A tryptophan on a helix of the RusA-like resolvase marked the site for this 64-residue minibinder, with a run of charged side chains beside it. All structures and binding outcomes described here were computational estimates, and none was measured.

Target sequence: MRARNPVTTIRIDLPWQSPPLTANDRLHHYAKARETAAIRRDVYWLAVRHRLPKDVSHVTVQLHWVPATRRRRDPINLHPTQKALVDALTAGTAKHPGYGLVADDTPDYVTDHLPVIHPPSSDTTARMWVELTITEAA

Starting binder: SYRELYRELAREFGGDPDFRAYLRQNLADAEEFLREESADAPPEIVREFRDMERALREVLRELQ

Backbone model:
Amino acid sequence: MRARNPVTTIRIDLPWQSPPLTANDRLHHYAKARETAAIRRDVYWLAVRHRLPKDVSHVTVQLHWVPATRRRRDPINLHPTQKALVDALTAGTAKHPGYGLVADDTPDYVTDHLPVIHPPSSDTTARMWVELTITEAA
Amino acid sequence: SYRELYRELAREFGGDPDFRAYLRQNLADAEEFLREESADAPPEIVREFRDMERALREVLRELQ
């Protein structure tokens, strides 16, 4: 018997030095909407660039951050950014289309792992990436 | 960085009108944020939008 569906883990580097959306932001709702839309567009074209498949059976998503400074941070506060990433990868709606890696964001299609905040690097360079673990359909 | 992102994408997709529209939409949103909404925003978010604006202007100019 062969193994079931292939599973691939991909790292996609993100352009952000800090999470564009956090749970504790006091942004006005218009500013939050603009940030969310920019994230969705950037992630869509990153998905195109990385030639991600379409209509896969499942994806596991985990955001990673190396901040510039050492501070007490709760990884759950990165969840709004990770949610915007996930929304950009679903099929979306006619008004807000996504890439279509998965059909929807329900647990059958998407597992969100808690974001990881790493220790800052010695050179104080901040960076972010997302790890996607993709299970393709048979 | 935004500059690296948009430049790498533009090498492959710079001739695609949908890609150019994406860059212009991001630029319009960054300009609107910086003009209308940045006074009360966290400094790191303002910096991200400034970096995005700068990168988008540079890449769009190179695509002309």

At the start, binder residues Leu9, Phe13, Phe19 and Tyr22 surrounded that tryptophan, Trp45. The binder's second helix ran past target Asp42, Arg41 and Arg34, and its third reached target Glu35 and Pro20. All mutations were in the binder.

## Variant 1: Tyr6Asn

With Tyr6Asn, predicted binding dropped sharply. Tyr6 had hydrogen-bonded to target Asp42, and with asparagine the binder could not be placed reliably. The shorter side chain may have lacked the ring's reach or bulk. The starting design remained the running best.

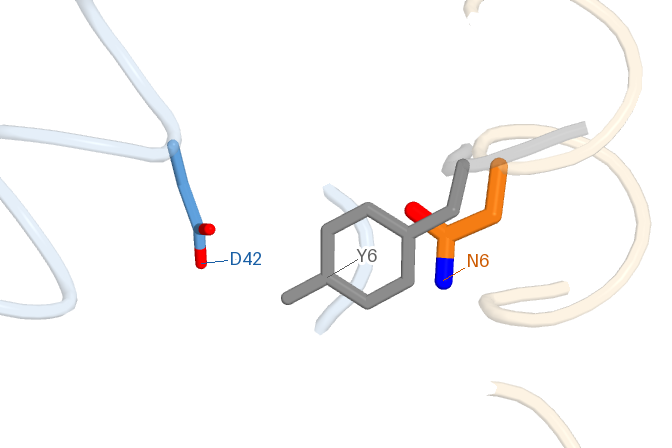
Tyr6Asn beside target Asp42, with the old side chain gray, the new one orange and target residues blue. Only one of the repeated predictions is pictured each time, with dashes for its possible hydrogen bonds; a bond that most other predictions lack is treated as absent in the text.

## Variant 2: Met52Arg

The Met52Arg mutation helped predicted binding and was carried forward. Methionine had only grazed target Ala38, whereas arginine formed a salt bridge with target Glu35, the likely source of the gain. Binder Tyr6 lost its hydrogen bond to target Asp42, so that bond alone probably did not explain the previous result.

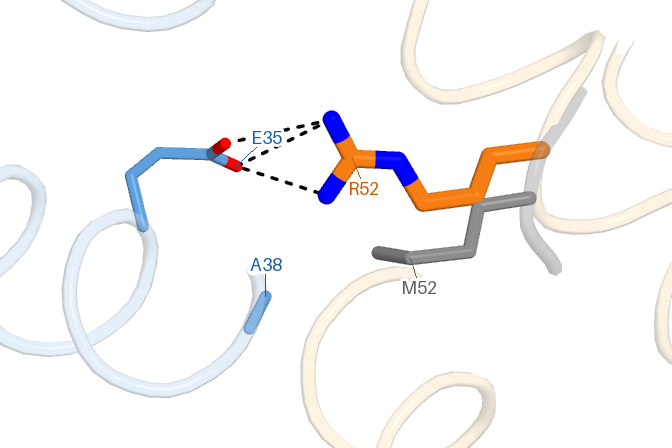
Met52Arg with target Glu35 and Ala38.

## Variant 3: Leu9Ala, Gln25Arg, Arg52Leu

Once Leu9Ala, Gln25Arg and Arg52Leu were made, the modelled grip was far looser than the running best's, and no dependable pose emerged. Alanine removed bulk that had rested against target Trp45 and Arg49, arginine put positive charge where Gln25 had met target Arg41, and leucine could not pair with target Glu35. Any of these could have contributed.

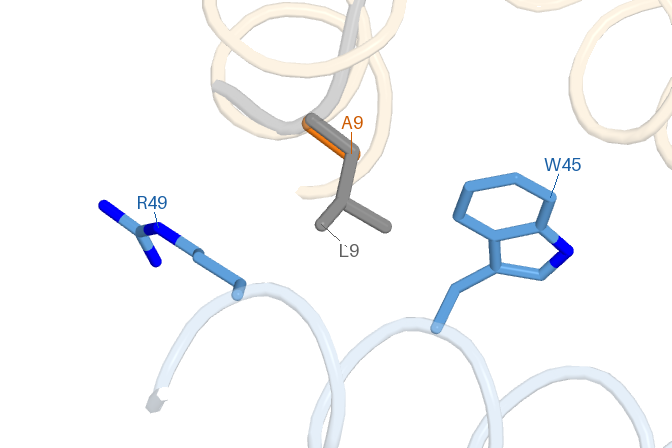
Leu9Ala overlaid on the earlier design's pose, with target Trp45 and Arg49.

## Variant 4: Tyr2Trp

As far as predicted binding went, Tyr2Trp was neutral. Both rings lay against target Pro15 and Trp16. Tryptophan added hydrogen bonds to the target's Gln17 and Pro15 backbone, but these brought no evident benefit, and tyrosine stayed.

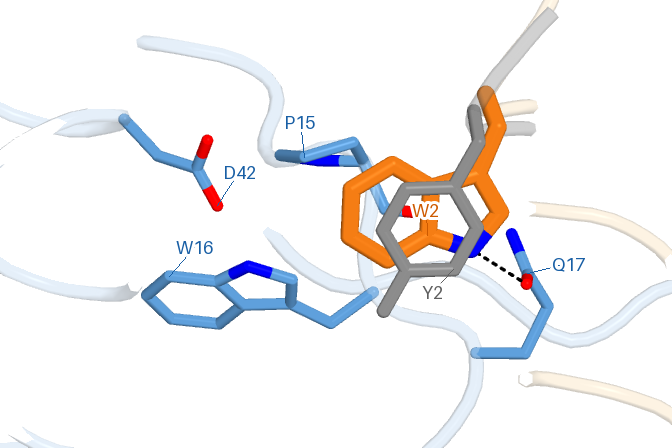
Tyr2Trp with target Pro15, Trp16, Gln17 and Asp42.

## Variant 5: Ser1Gly

The Ser1Gly variant was predicted to bind about as strongly as the running best. Serine had merely brushed target Pro15 and Gln17, and glycine brushed Pro15, so there seemed little to lose at this terminus. Serine was retained.

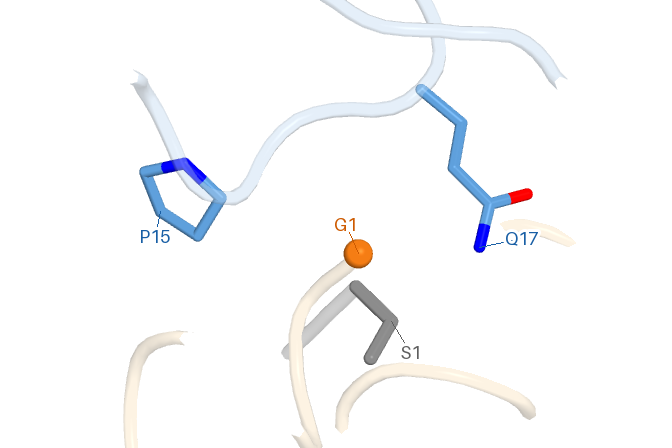
Ser1Gly near target Pro15 and Gln17.

## Variant 6: Tyr22Lys

With Tyr22Lys, computed binding suffered badly. Tyrosine had fitted against target Arg41, Asp42 and Trp45 while hydrogen-bonding to Asp42. Lysine might have paired with that aspartate, but only skimmed Arg41 and Trp45. A flexible cation was apparently a poor substitute for a broad ring with a well-placed hydroxyl.

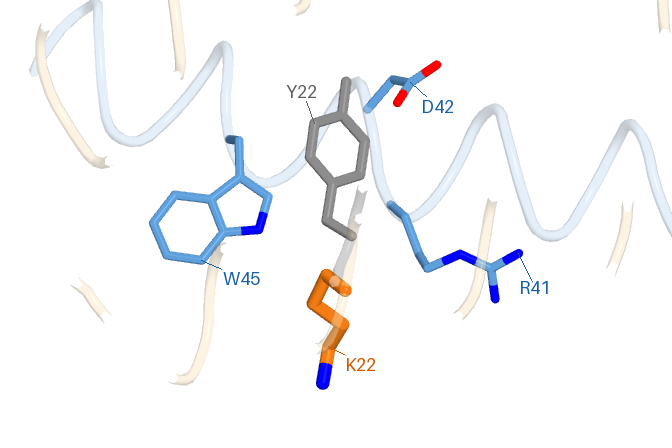
Tyr22Lys with target Arg41, Asp42 and Trp45.

## Variant 7: Asp18Gly, Asp29Asn, Arg52Met

Asp18Gly, Asp29Asn and Arg52Met were tried together, and modelled binding fell steeply, leaving the binder's placement uncertain. Asp18 had touched target Trp45, while Asp29 and Arg52 had formed salt bridges with target Arg41 and Glu35, respectively. Removing those charge pairs was a plausible cause, though glycine could also have loosened the second helix.

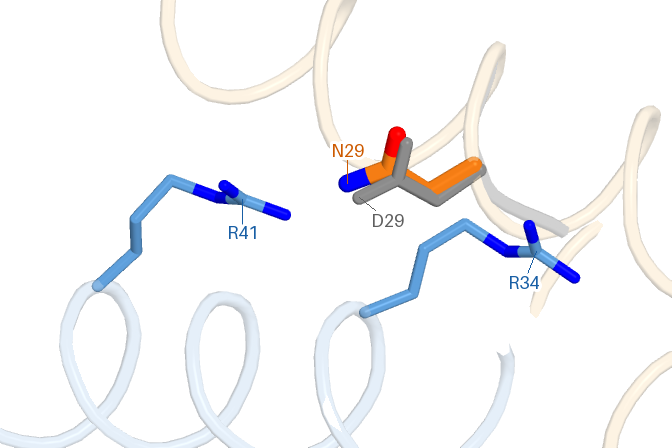
Asp29Asn overlaid on the earlier design's pose, with target Arg34 and Arg41.

## Variant 8: Glu37Ile, Glu48Asn, Arg52His

The combination of Glu37Ile, Glu48Asn and Arg52His hurt predicted binding. Glu37 had touched target Tyr30 and paired with target Arg34, and Arg52 had paired with target Glu35; neither replacement held a lasting contact. Position 48 stayed marginal. Binder Glu36 took over the bridge to Arg34, perhaps softening the loss.

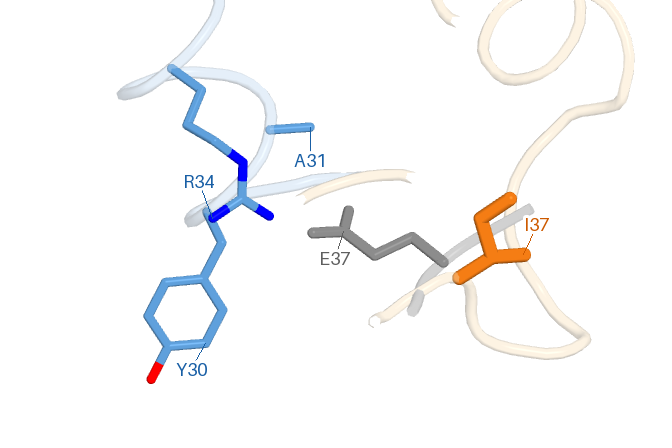
Glu37Ile with target Tyr30, Ala31 and Arg34.

## Variant 9: Phe49Asn

Once Phe49Asn was made, the binder was predicted to grip more tightly, and the mutation joined Arg52 in the running best. Phenylalanine had leaned on target Glu35, whereas asparagine hydrogen-bonded to it, probably a better match for a carboxylate. Elsewhere, binder Glu44 gained a salt bridge to target Arg71, and binder Glu48 a hydrogen bond to the backbone of target Gln17.

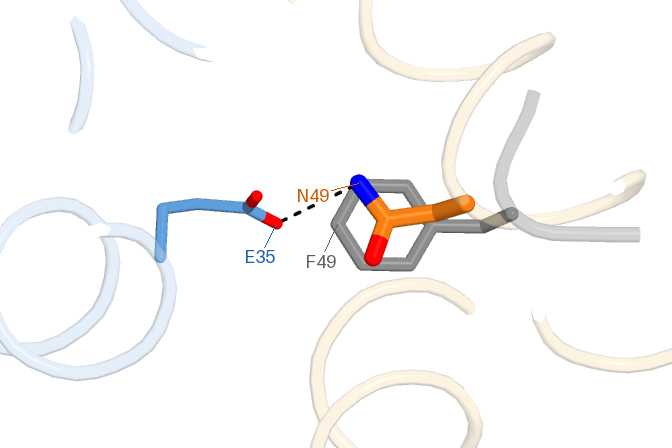
Phe49Asn beside target Glu35.

## Variant 10: Gln25Tyr

For predicted binding, Gln25Tyr was strongly detrimental. Both side chains rested against target Arg41, although binder Tyr2 lost a backbone hydrogen bond to target Pro15 and binder Glu44 lost its bridge to target Arg71. The larger ring may have shifted the binder, but the contacts did not explain so large a drop.

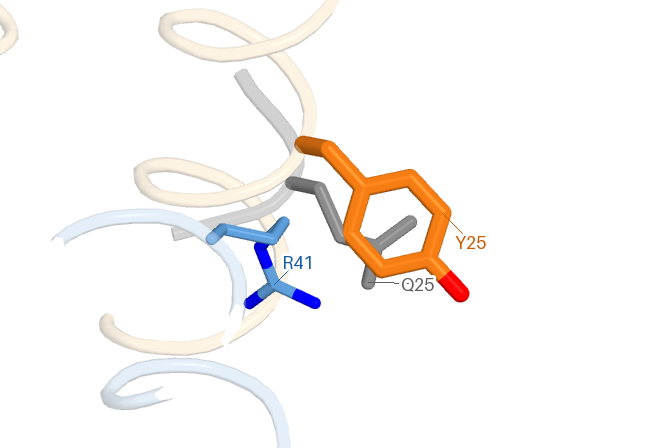
Gln25Tyr beside target Arg41.

## Variant 11: Glu48Asp

The Glu48Asp variant was expected to bind about as strongly as the running best and was not adopted. Glutamate had hydrogen-bonded to the target loop at Gln17 and Ser18. The shorter aspartate gave that up and sat near the like charge of target Glu35, suggesting that those loop bonds were worth little.

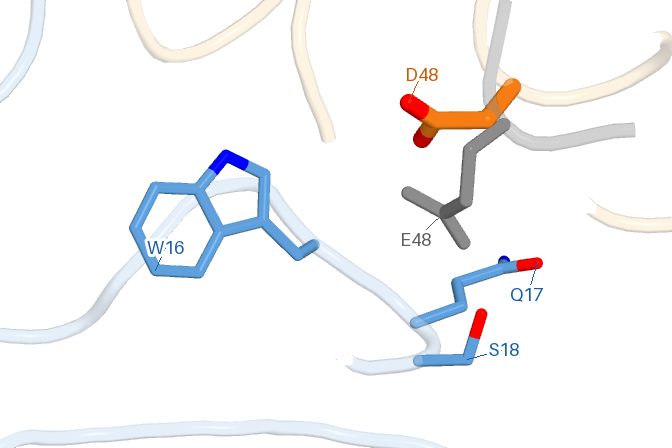
Glu48Asp with target Trp16, Gln17 and Ser18.

## Variant 12: Tyr22Met, Asn26Tyr, Glu44Asp

Under Tyr22Met, Asn26Tyr and Glu44Asp, predicted binding suffered heavily. Of Tyr22's target partners, methionine kept only Trp45. Asn26 had hydrogen-bonded to target Arg41 and Asp42, whereas tyrosine lay against Arg41 and bonded to Trp45. Position 44 traded its bridge to target Arg71 for contact with target Ser18. Losing the bonds to Asp42 was a likely cause, though not isolated here.

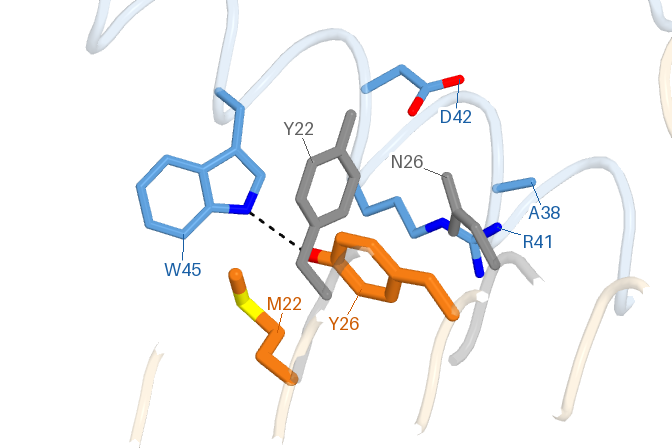
Asn26Tyr and Tyr22Met with target Ala38, Arg41, Asp42 and Trp45.

## Variant 13: Leu5Phe, Tyr6Ser, Asn26Tyr

When Leu5Phe, Tyr6Ser and Asn26Tyr were tried, computed binding fell far below the running best's. Phe5 kept leucine's contacts with target Pro15 and Leu46, but Ser6 lost tyrosine's hydrogen bond to target Asp42. Tyr26 still bonded to Asp42, though no longer to target Arg41, and binder Tyr22 lost its close fit against Asp42. The new rings may have crowded that aspartate.

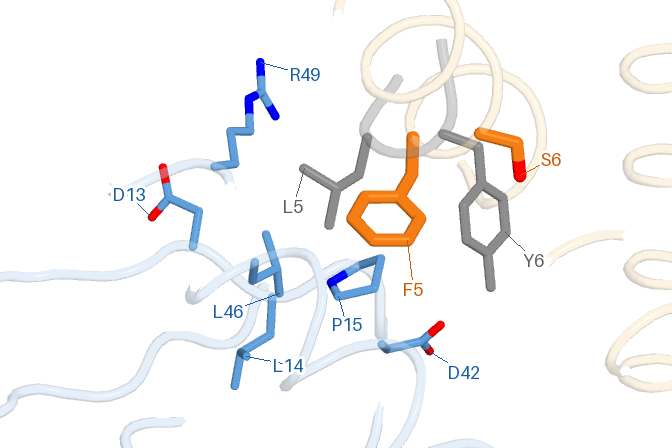
Leu5Phe and Tyr6Ser with target Asp13, Leu14, Pro15, Asp42, Leu46 and Arg49.

## Variant 14: Ser1Tyr, Tyr2Trp, Glu37Gln

Together, Ser1Tyr, Tyr2Trp and Glu37Gln greatly hurt predicted binding. Tyr1 settled against target Gln17, Trp2 stayed on target Pro15 and Trp16 but lost the backbone bond to Pro15, and Gln37 gave up contact with target Ala31. Tyr2Trp alone had been neutral in an earlier design, which cast suspicion on the other mutations or the combination.

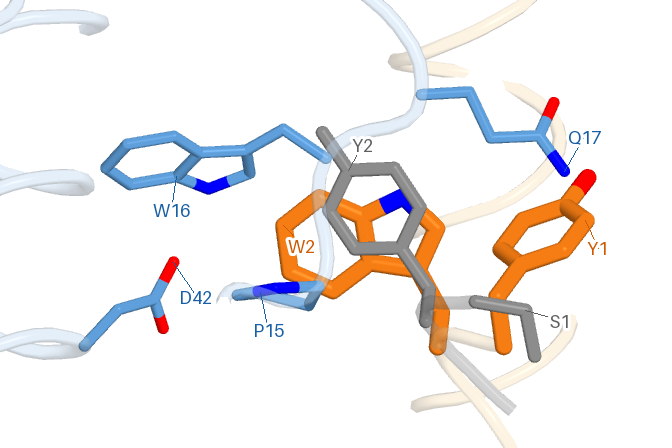
Tyr2Trp and Ser1Tyr with target Pro15, Trp16, Gln17 and Asp42.

## Variant 15: Leu5His, Ile45Asn, Glu48Ala

Once Leu5His, Ile45Asn and Glu48Ala were made, the modelled grip tightened, and all three entered the running best. His5 preserved contact with target Pro15 and Leu46, while Ala48 let go of target Gln17 and Ser18. Ile45 had touched target Asp25 and Leu27; asparagine kept Leu27 and hydrogen-bonded to the backbone of target Pro20. That bond may have helped, but no mutation could be credited separately.

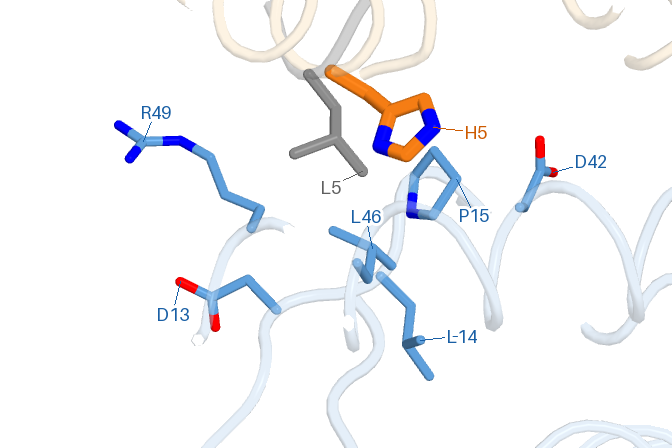
Leu5His with target Asp13, Leu14, Pro15, Asp42, Leu46 and Arg49.

## Variant 16: Asn49Phe

The reversion Asn49Phe was detrimental to predicted binding. The hydrogen bond to target Glu35 gave way to simple ring contact, and binder Asn45 lost its bond to target Pro20. This supported the preference for a polar side chain at position 49 in a second background.

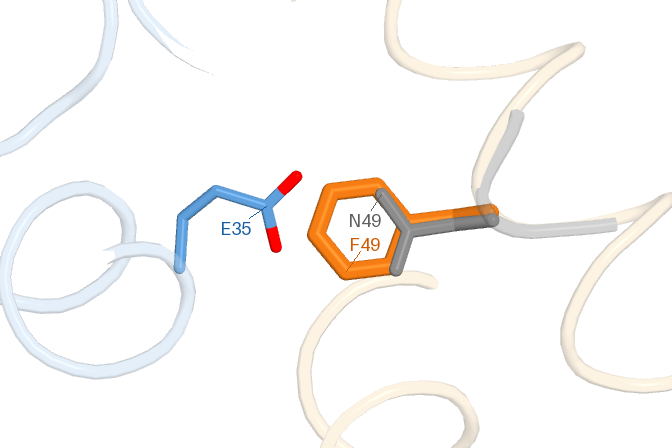
Asn49Phe beside target Glu35.

## Variant 17: Tyr22Trp

The Tyr22Trp variant was predicted to bind far less strongly. Tryptophan still covered target Arg41 and Trp45, but both it and binder Asn26 lacked the former hydrogen bonds to target Asp42. Bonds to that aspartate from binder His5 and Tyr6 did not compensate. Taken with Tyr22Lys, this suggested a need for tyrosine's particular shape and hydroxyl.

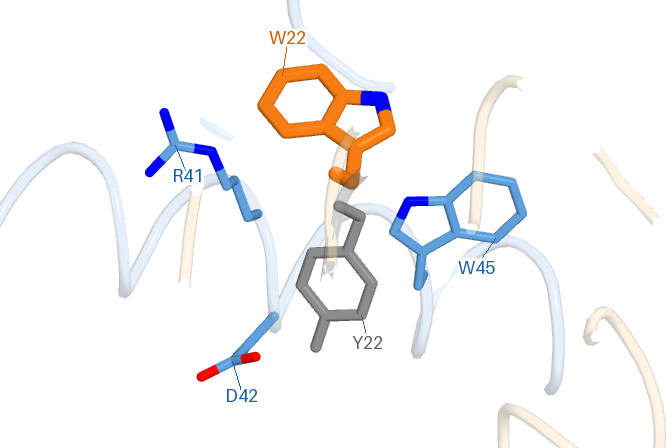
Tyr22Trp with target Arg41, Asp42 and Trp45.

## Variant 18: Tyr2Ala

With Tyr2Ala, computed binding was essentially unaffected, and the running best stood. The ring's contacts with target Pro15 and Trp16 shrank to a light touch on Pro15 and Gln17. As tryptophan had also been neutral, side-chain size seemed to matter little here.

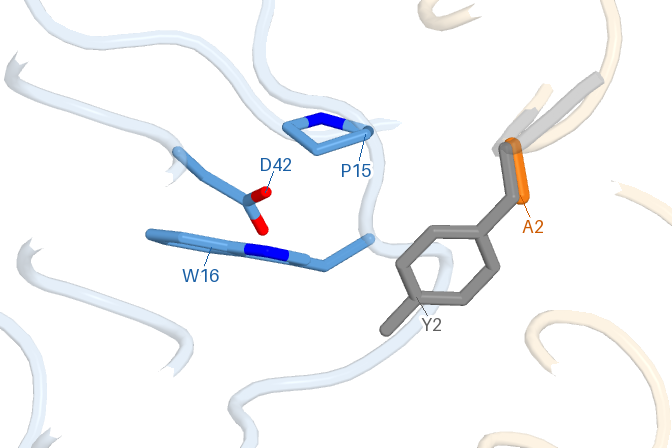
Tyr2Ala with target Pro15, Trp16 and Asp42.

## Variant 19: Leu9Phe, Phe13His, Asp18Leu

Leu9Phe, Phe13His and Asp18Leu were tried, and predicted binding dropped sharply. Phe9 added target Leu46 to leucine's contacts with Trp45 and Arg49. His13 kept target Trp45 but lost Val48 and Arg49, and position 18 stayed at the fringe of Trp45. A smaller, more polar ring at 13 or crowding at 9 could have spoiled this hydrophobic patch.

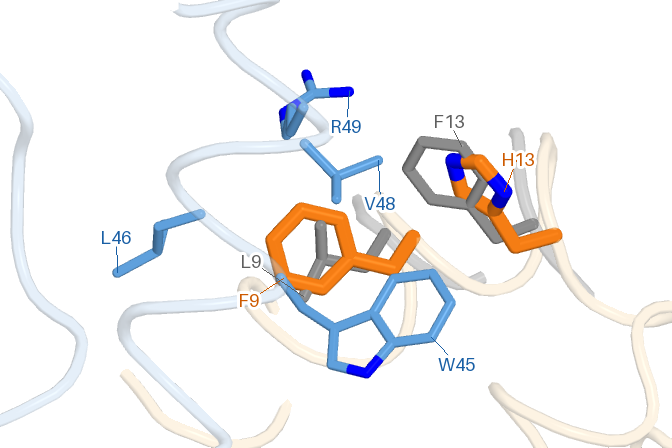
Leu9Phe and Phe13His with target Trp45, Leu46, Val48 and Arg49.

## What the predictions favored

The overall best was variant 15, which carried Leu5His, Ile45Asn, Glu48Ala, Phe49Asn and Met52Arg. It had a confidently modelled interface and was predicted to bind far better than the starting design.

Final binder: SYREHYRELAREFGGDPDFRAYLRQNLADAEEFLREESADAPPENVRANRDRERALREVLRELQ

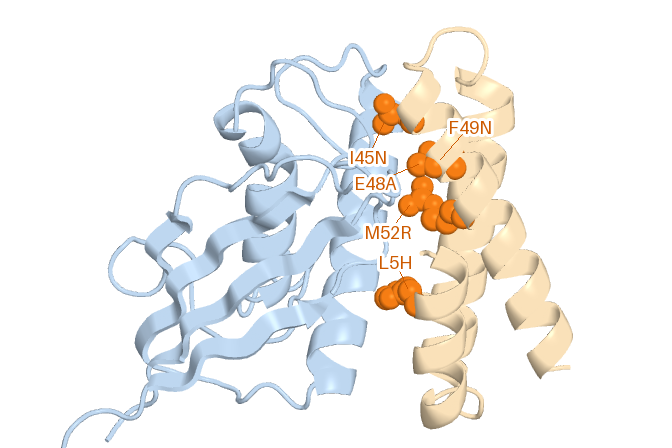
The final complex, with the target pale blue, the binder pale orange and side chains that differ from the start as orange spheres.

At the center, the predictions favored binder Tyr22, lying against target Trp45 and Arg41 and hydrogen-bonding to Asp42, with glutamine at 25. They also favored keeping hydrophobic Leu9 and Phe13, a compact amide at 26, and acids at 29 and 37 facing the target's arginines, although that evidence came only from combined mutations.

Every predicted gain involved a new polar contact from the third helix: Arg52 and Asn49 to target Glu35 and, less certainly, Asn45 to the backbone of target Pro20. Binder positions 1, 2 and 48 tolerated the single mutations tried. The predictions argued against replacing Tyr22, shortening Tyr6, putting a bulky ring at 25 or probably 26, and presenting nonpolar side chains to target Glu35.